Biochemist: The target is a CdiI immunity protein domain-containing protein from Pseudomonas: MNQDYPELQQFLAGYFNQDWVDDHKSADGVINYFISDSSEETKTIVQRELDRLISTEKTEKELEDFLFSEMGCYYYYLNEWNDGRTWLKHVASALSNGNPKK

The starting design is a 66-residue minibinder: MSKEEQVEQILRESGATMAEEIDKMIEVAASEDDPEADREEFERLAPFLDQERRMMRRQLREVAAQ

Predicted starting complex, target first:
């Protein structure tokens, strides 16, 4: 388990596993499934860890390596997004909308 | 959209996606990095091609079921 991003790692590796395309038609489908399947506490922690990752000084190459290798994410986001940081901001937005803080 | 148009769109979009993934693997092969790093990158990238193949197959099956 990654010490800096443990809940984010569980989300990315578990839900965007190597075979996620067998169960979902799109990456947004995966994100929505996670939102519906997870506790409010888990979503809040993942959102916080995600915001922290977005704020790092990682270059795009470093972010690719981190997501694909350290986080075990099997979503090739470059097919739909210009860079990883832009996709991660999209995920953060979806978590905020699906778990709105009043 | 006709079945014929749906099939064409699926194949063209999948083909474009696979071409981008293939271009990434070609960039790895052009690297002057050591061979073990290249093999690890190929192994990491290869599953993405398989994912696209599986998605395309499912979409074509859905068109056939209309």

Where do they meet?

Structural biologist: The binder's second helix runs from the target's aromatic Phe68, Tyr74 and Tyr76 to a largely polar stretch between Gln18 and Lys25. Its first helix reaches target Glu64, Tyr76 and Asn79. All structures and outcomes here are computed predictions, with no measurements behind them.

Biochemist: Each round mutates the parent sequence, the best binder so far. How does the first mutation, Gln51→Asn, fare?

Structural biologist: It is predicted to be damaging. From the second helix, Gln51 hydrogen-bonds to the target backbone at Gln18 and Tyr74 and rests against Val21. The variant cannot be placed confidently; asparagine, one carbon shorter, may fail to bridge those two loops.

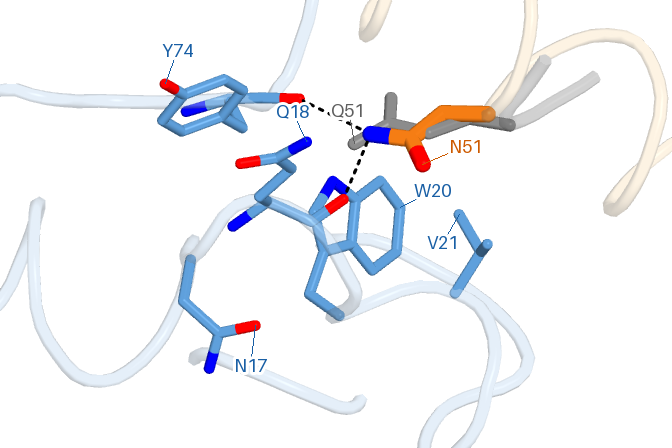
Gln51→Asn near target Gln18, Val21 and Tyr74, with the old side chain gray, the new one orange and target residues blue. Each close-up shows one of several predicted models, with close polar atoms joined by dashes; the text follows the consensus of the predictions, so the two can differ.

Biochemist: What about Pro47→Asn + Arg54→His?

Structural biologist: The pair is predicted to be damaging. On the second helix, Pro47 touches target Gln18 and Tyr74, while Arg54 forms salt bridges with target Asp19 and Asp22 and a hydrogen bond to the Gln18 backbone. Shorter, mostly neutral histidine probably suits that acidic patch poorly, but no reliable pose emerges, and neither mutation is isolated.

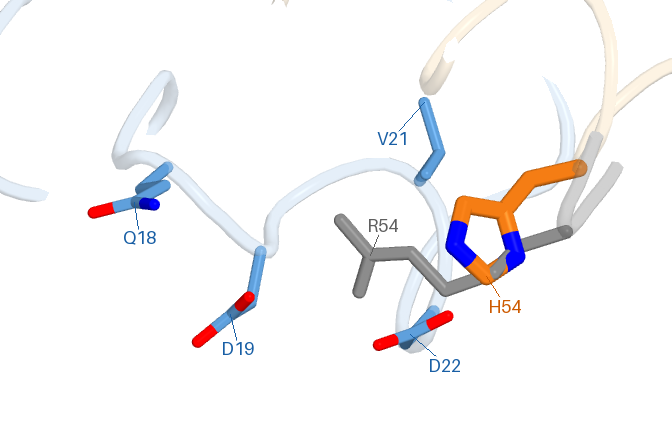
Arg54→His beside target Gln18, Asp19, Val21 and Asp22.

Biochemist: And Phe48→Leu?

Structural biologist: The predicted effect is damaging. Phe48, also on the second helix, nestles against target Phe68, Tyr74, Tyr75 and Tyr76. Leucine may fit this aromatic cluster less well, though the variant's placement is uncertain.

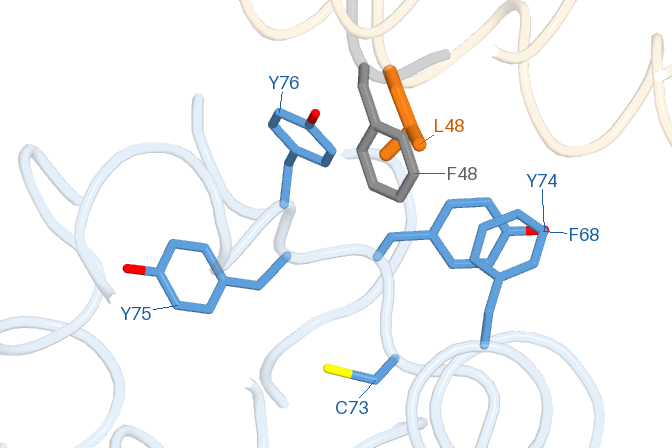
Phe48→Leu among target Phe68, Tyr74, Tyr75 and Tyr76.

Biochemist: What does Glu20→Arg do in the first helix?

Structural biologist: It is predicted to be advantageous and enters the parent sequence. Glutamate only grazes target Leu78 and Asn79, and arginine just brushes Asn79. Binder Lys24 also loses its salt bridge to target Glu64, so the contacts do not explain the gain.

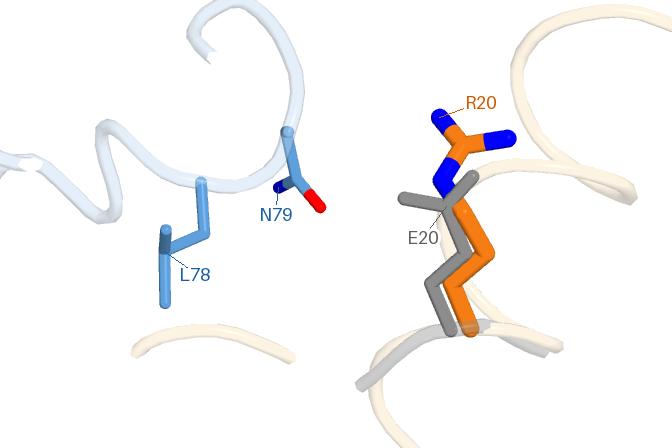
Glu20→Arg near target Leu78 and Asn79.

Biochemist: How does Gln51→Trp compare with that parent sequence?

Structural biologist: It is predicted to be severely damaging, and leaves no dependable pose. The bulky indole probably cannot reproduce glutamine's hydrogen bonds to the target backbone. Together with the asparagine result, this suggests that both reach and shape matter.

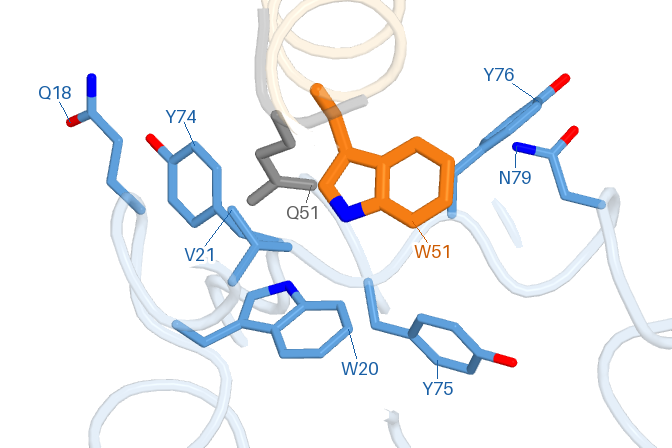
Gln51→Trp near target Gln18, Val21 and Tyr74.

Biochemist: And Phe48→Leu with binder Arg20 present?

Structural biologist: Again it is predicted to be damaging. Phenylalanine still meets the same four target aromatics in the parent sequence, and the leucine variant still lacks a convincing docking arrangement.

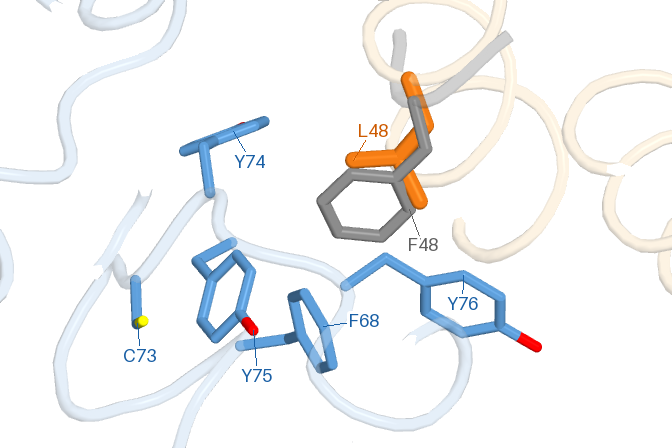
Phe48→Leu beside target Phe68 and Tyr74 through Tyr76.

Biochemist: What happens with Leu45→Ile in the second helix?

Structural biologist: That swap is predicted to be damaging. Leu45 leans on target Tyr76, whereas isoleucine's contacts cannot be assigned reliably. Branching next to the backbone may disturb the helix or its packing.

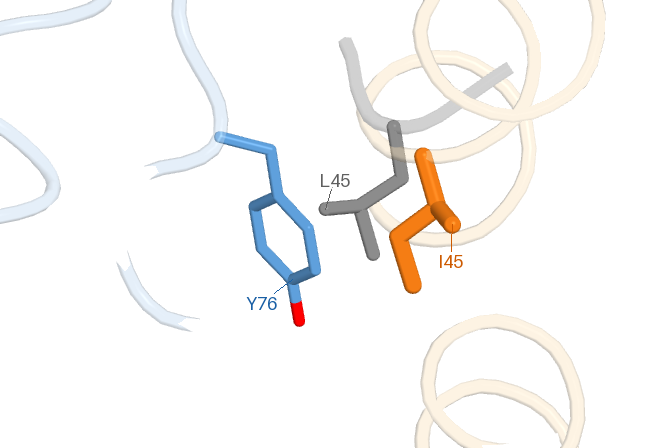
Leu45→Ile beside target Tyr76.

Biochemist: And Glu21→Leu in the first helix?

Structural biologist: This mutation is predicted to be advantageous and is carried forward. Glutamate lies against target Tyr76 and hydrogen-bonds to Asn79; leucine keeps only the Tyr76 contact. A nonpolar neighbor for that ring seems worth more than the hydrogen bond, perhaps because no charge has to shed water.

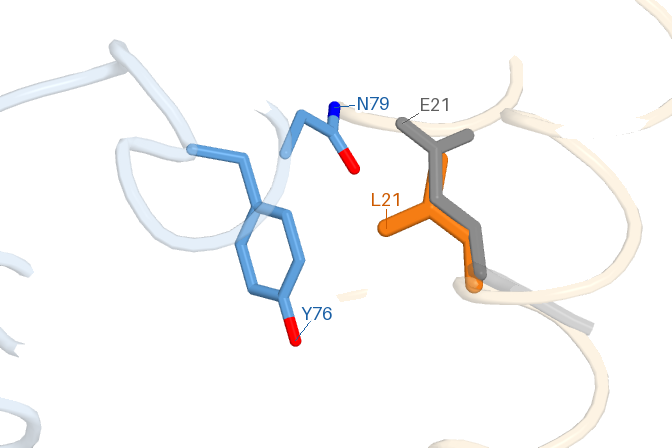
Glu21→Leu near target Tyr76 and Asn79.

Biochemist: What comes of Leu21→Pro + Phe48→Arg?

Structural biologist: Together they are predicted to be highly damaging. Both original residues touch target Tyr76, and the variant has no trustworthy placement. Proline could distort the first helix, and arginine could bury a charge among the aromatics, but their effects cannot be separated.

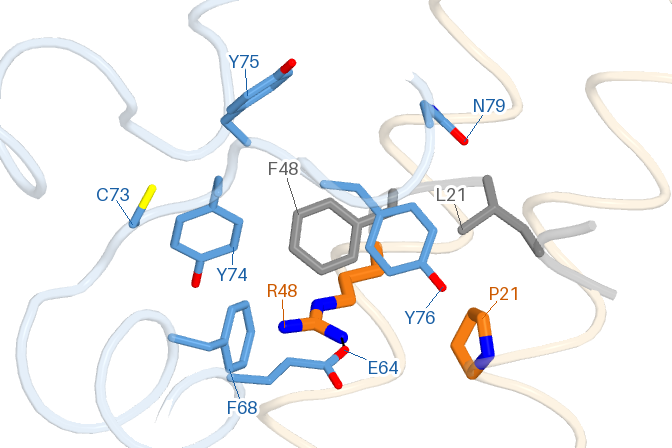
Leu21→Pro + Phe48→Arg around target Phe68, Tyr74 and Tyr76.

Biochemist: And Glu41→Arg + Arg44→Ile in the second helix?

Structural biologist: They are predicted to be tolerated, with little change, so the parent sequence stays. In it, Glu41 pairs with target Lys61 and Arg44 with target Asp65. Both salt bridges go, and Arg41 sits near the like-charged Lys61. However, Ile44 maintains contact with target Phe68, and binder Lys24 regains its bridge to target Glu64, possibly compensating.

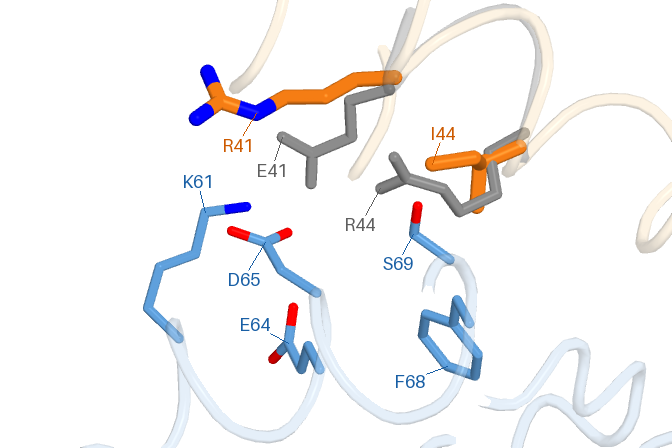
Glu41→Arg + Arg44→Ile near target Lys61, Asp65 and Phe68.

Biochemist: How about Leu45→Tyr?

Structural biologist: Tyrosine is predicted to be tolerated, with no clear gain, and is not kept. It rests on target Tyr76 as leucine does, consistent with isoleucine's difficulty being its branching.

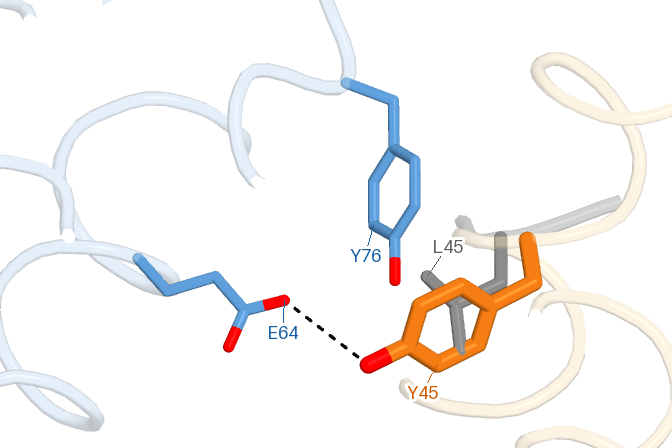
Leu45→Tyr near target Glu64 and Tyr76.

Biochemist: And Glu41→Gln + Arg58→Asn?

Structural biologist: This pair is predicted to be tolerated, about level with the parent sequence, which stands. Gln41 gives up the bridge to target Lys61 and only skims Glu64, while binder Pro47 loses contact with target Gln18. Late in the second helix, Asn58 preserves arginine's hydrogen bond to the target's Val21 backbone, so charge may be dispensable there.

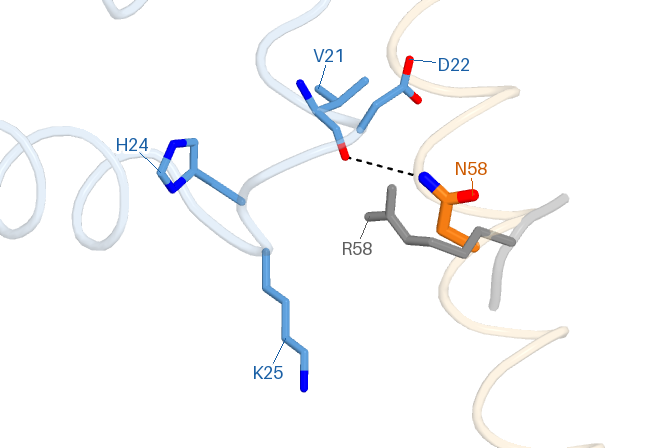
Arg58→Asn beside target Val21, Asp22, His24 and Lys25.

Biochemist: What does Met55→Lys do?

Structural biologist: It is predicted to be damaging. Methionine covers target Val21 from the second helix, whereas lysine finds no consistent partner. Losing that hydrophobic contact is a plausible cause.

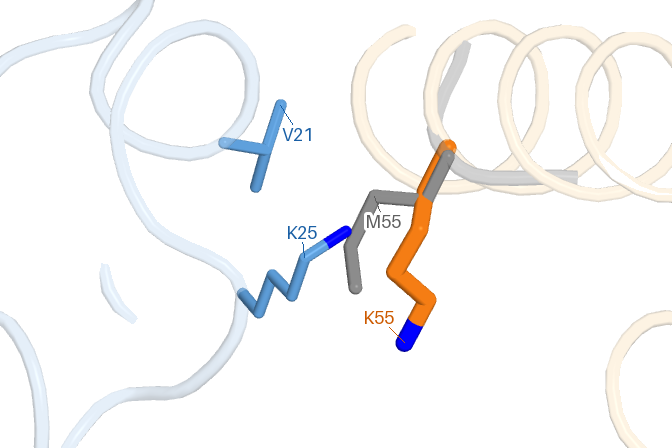
Met55→Lys near target Val21 and Lys25.

Biochemist: And Leu21→Gln + Gln51→Ala?

Structural biologist: The combination is predicted to be strongly damaging, with its pose unresolved. Glutamine makes the neighbor of target Tyr76 polar, and alanine lacks the amide that links target Gln18 and Tyr74. Either loss could contribute.

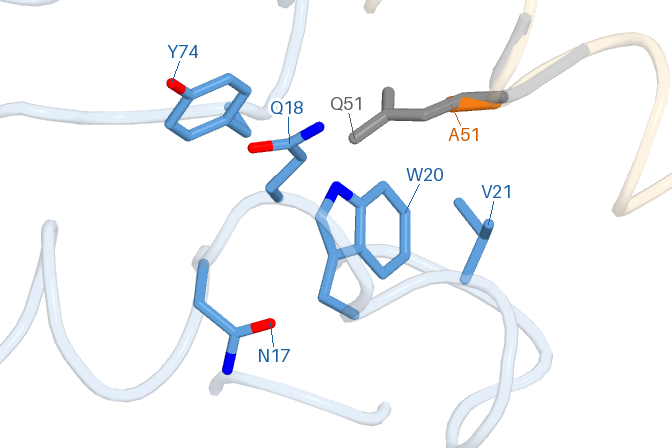
Gln51→Ala near target Gln18, Val21 and Tyr74.

Biochemist: How does Glu41→Arg + Phe48→Tyr fare?

Structural biologist: It comes out as damaging in the prediction. Arg41 bridges to target Asp65 but faces the positive Lys61, and binder Tyr48 touches the same four aromatics as phenylalanine. Burying the added hydroxyl might be costly, though the contacts do not settle the cause.

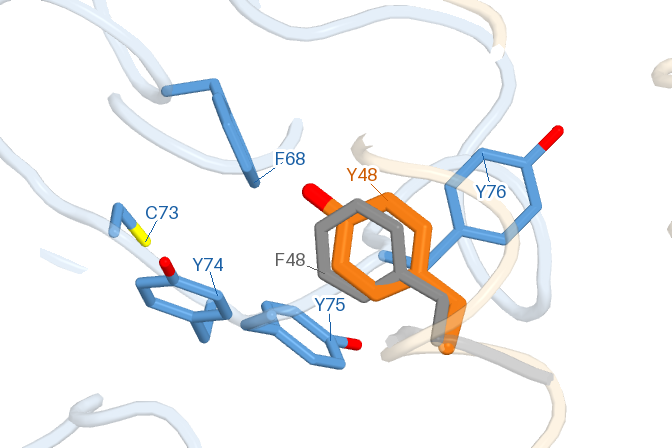
Phe48→Tyr among target Phe68 and Tyr74 through Tyr76.

Biochemist: And Pro47→Ile + Phe48→Ala?

Structural biologist: The pair is predicted to be strongly advantageous and is kept. Ile47 retains proline's contacts with target Gln18 and Tyr74 and adds Phe68, while Ala48 touches only Tyr76 of the four target aromatics. Elsewhere, binder Lys24 gains a hydrogen bond to target Tyr76, and binder Glu40 meets target Phe68 and hydrogen-bonds to Ser69. Removing proline while shifting bulk to position 47 may let the helix settle differently. Neither mutation earns the credit alone, and the leucine results caution against simply shrinking position 48.

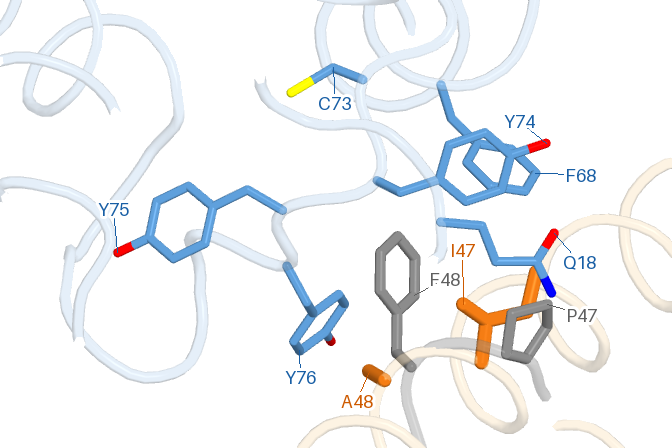
Pro47→Ile + Phe48→Ala near target Gln18, Phe68, Tyr74 and Tyr76.

Biochemist: Which design is best overall?

Structural biologist: The one carrying Glu20→Arg + Glu21→Leu + Pro47→Ile + Phe48→Ala, predicted to be far better than the start, with a confidently modelled interface: MSKEEQVEQILRESGATMARLIDKMIEVAASEDDPEADREEFERLAIALDQERRMMRRQLREVAAQ

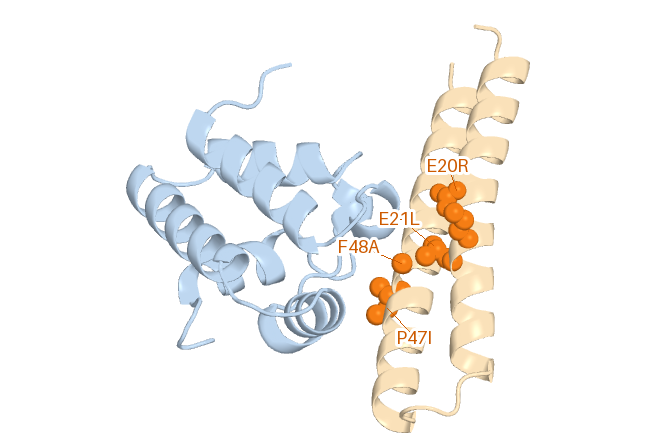
The final complex, with the target pale blue, the binder pale orange and side chains that differ from the start as orange spheres.

Biochemist: So what does this target want from a binder?

Structural biologist: The predictions favor nonpolar cover for its aromatics: binder Leu21 and leucine or tyrosine at 45 against target Tyr76, with Ile47 and Ala48 together across target Phe68, Tyr74 and Tyr76. Further along, they favor binder Gln51 bridging the two target loops, Met55 on target Val21, and probably Arg54 facing target Asp19 and Asp22. Arginine is preferred to glutamate at binder position 20, for unclear reasons, while 41, 44 and 58 look more permissive.

They disfavor shortening or enlarging binder Gln51, isoleucine at 45, lysine at 55, and leucine at 48 beside Pro47. Proline or glutamine at 21 and arginine or tyrosine at 48 also look unfavorable, though that evidence comes only from paired mutations.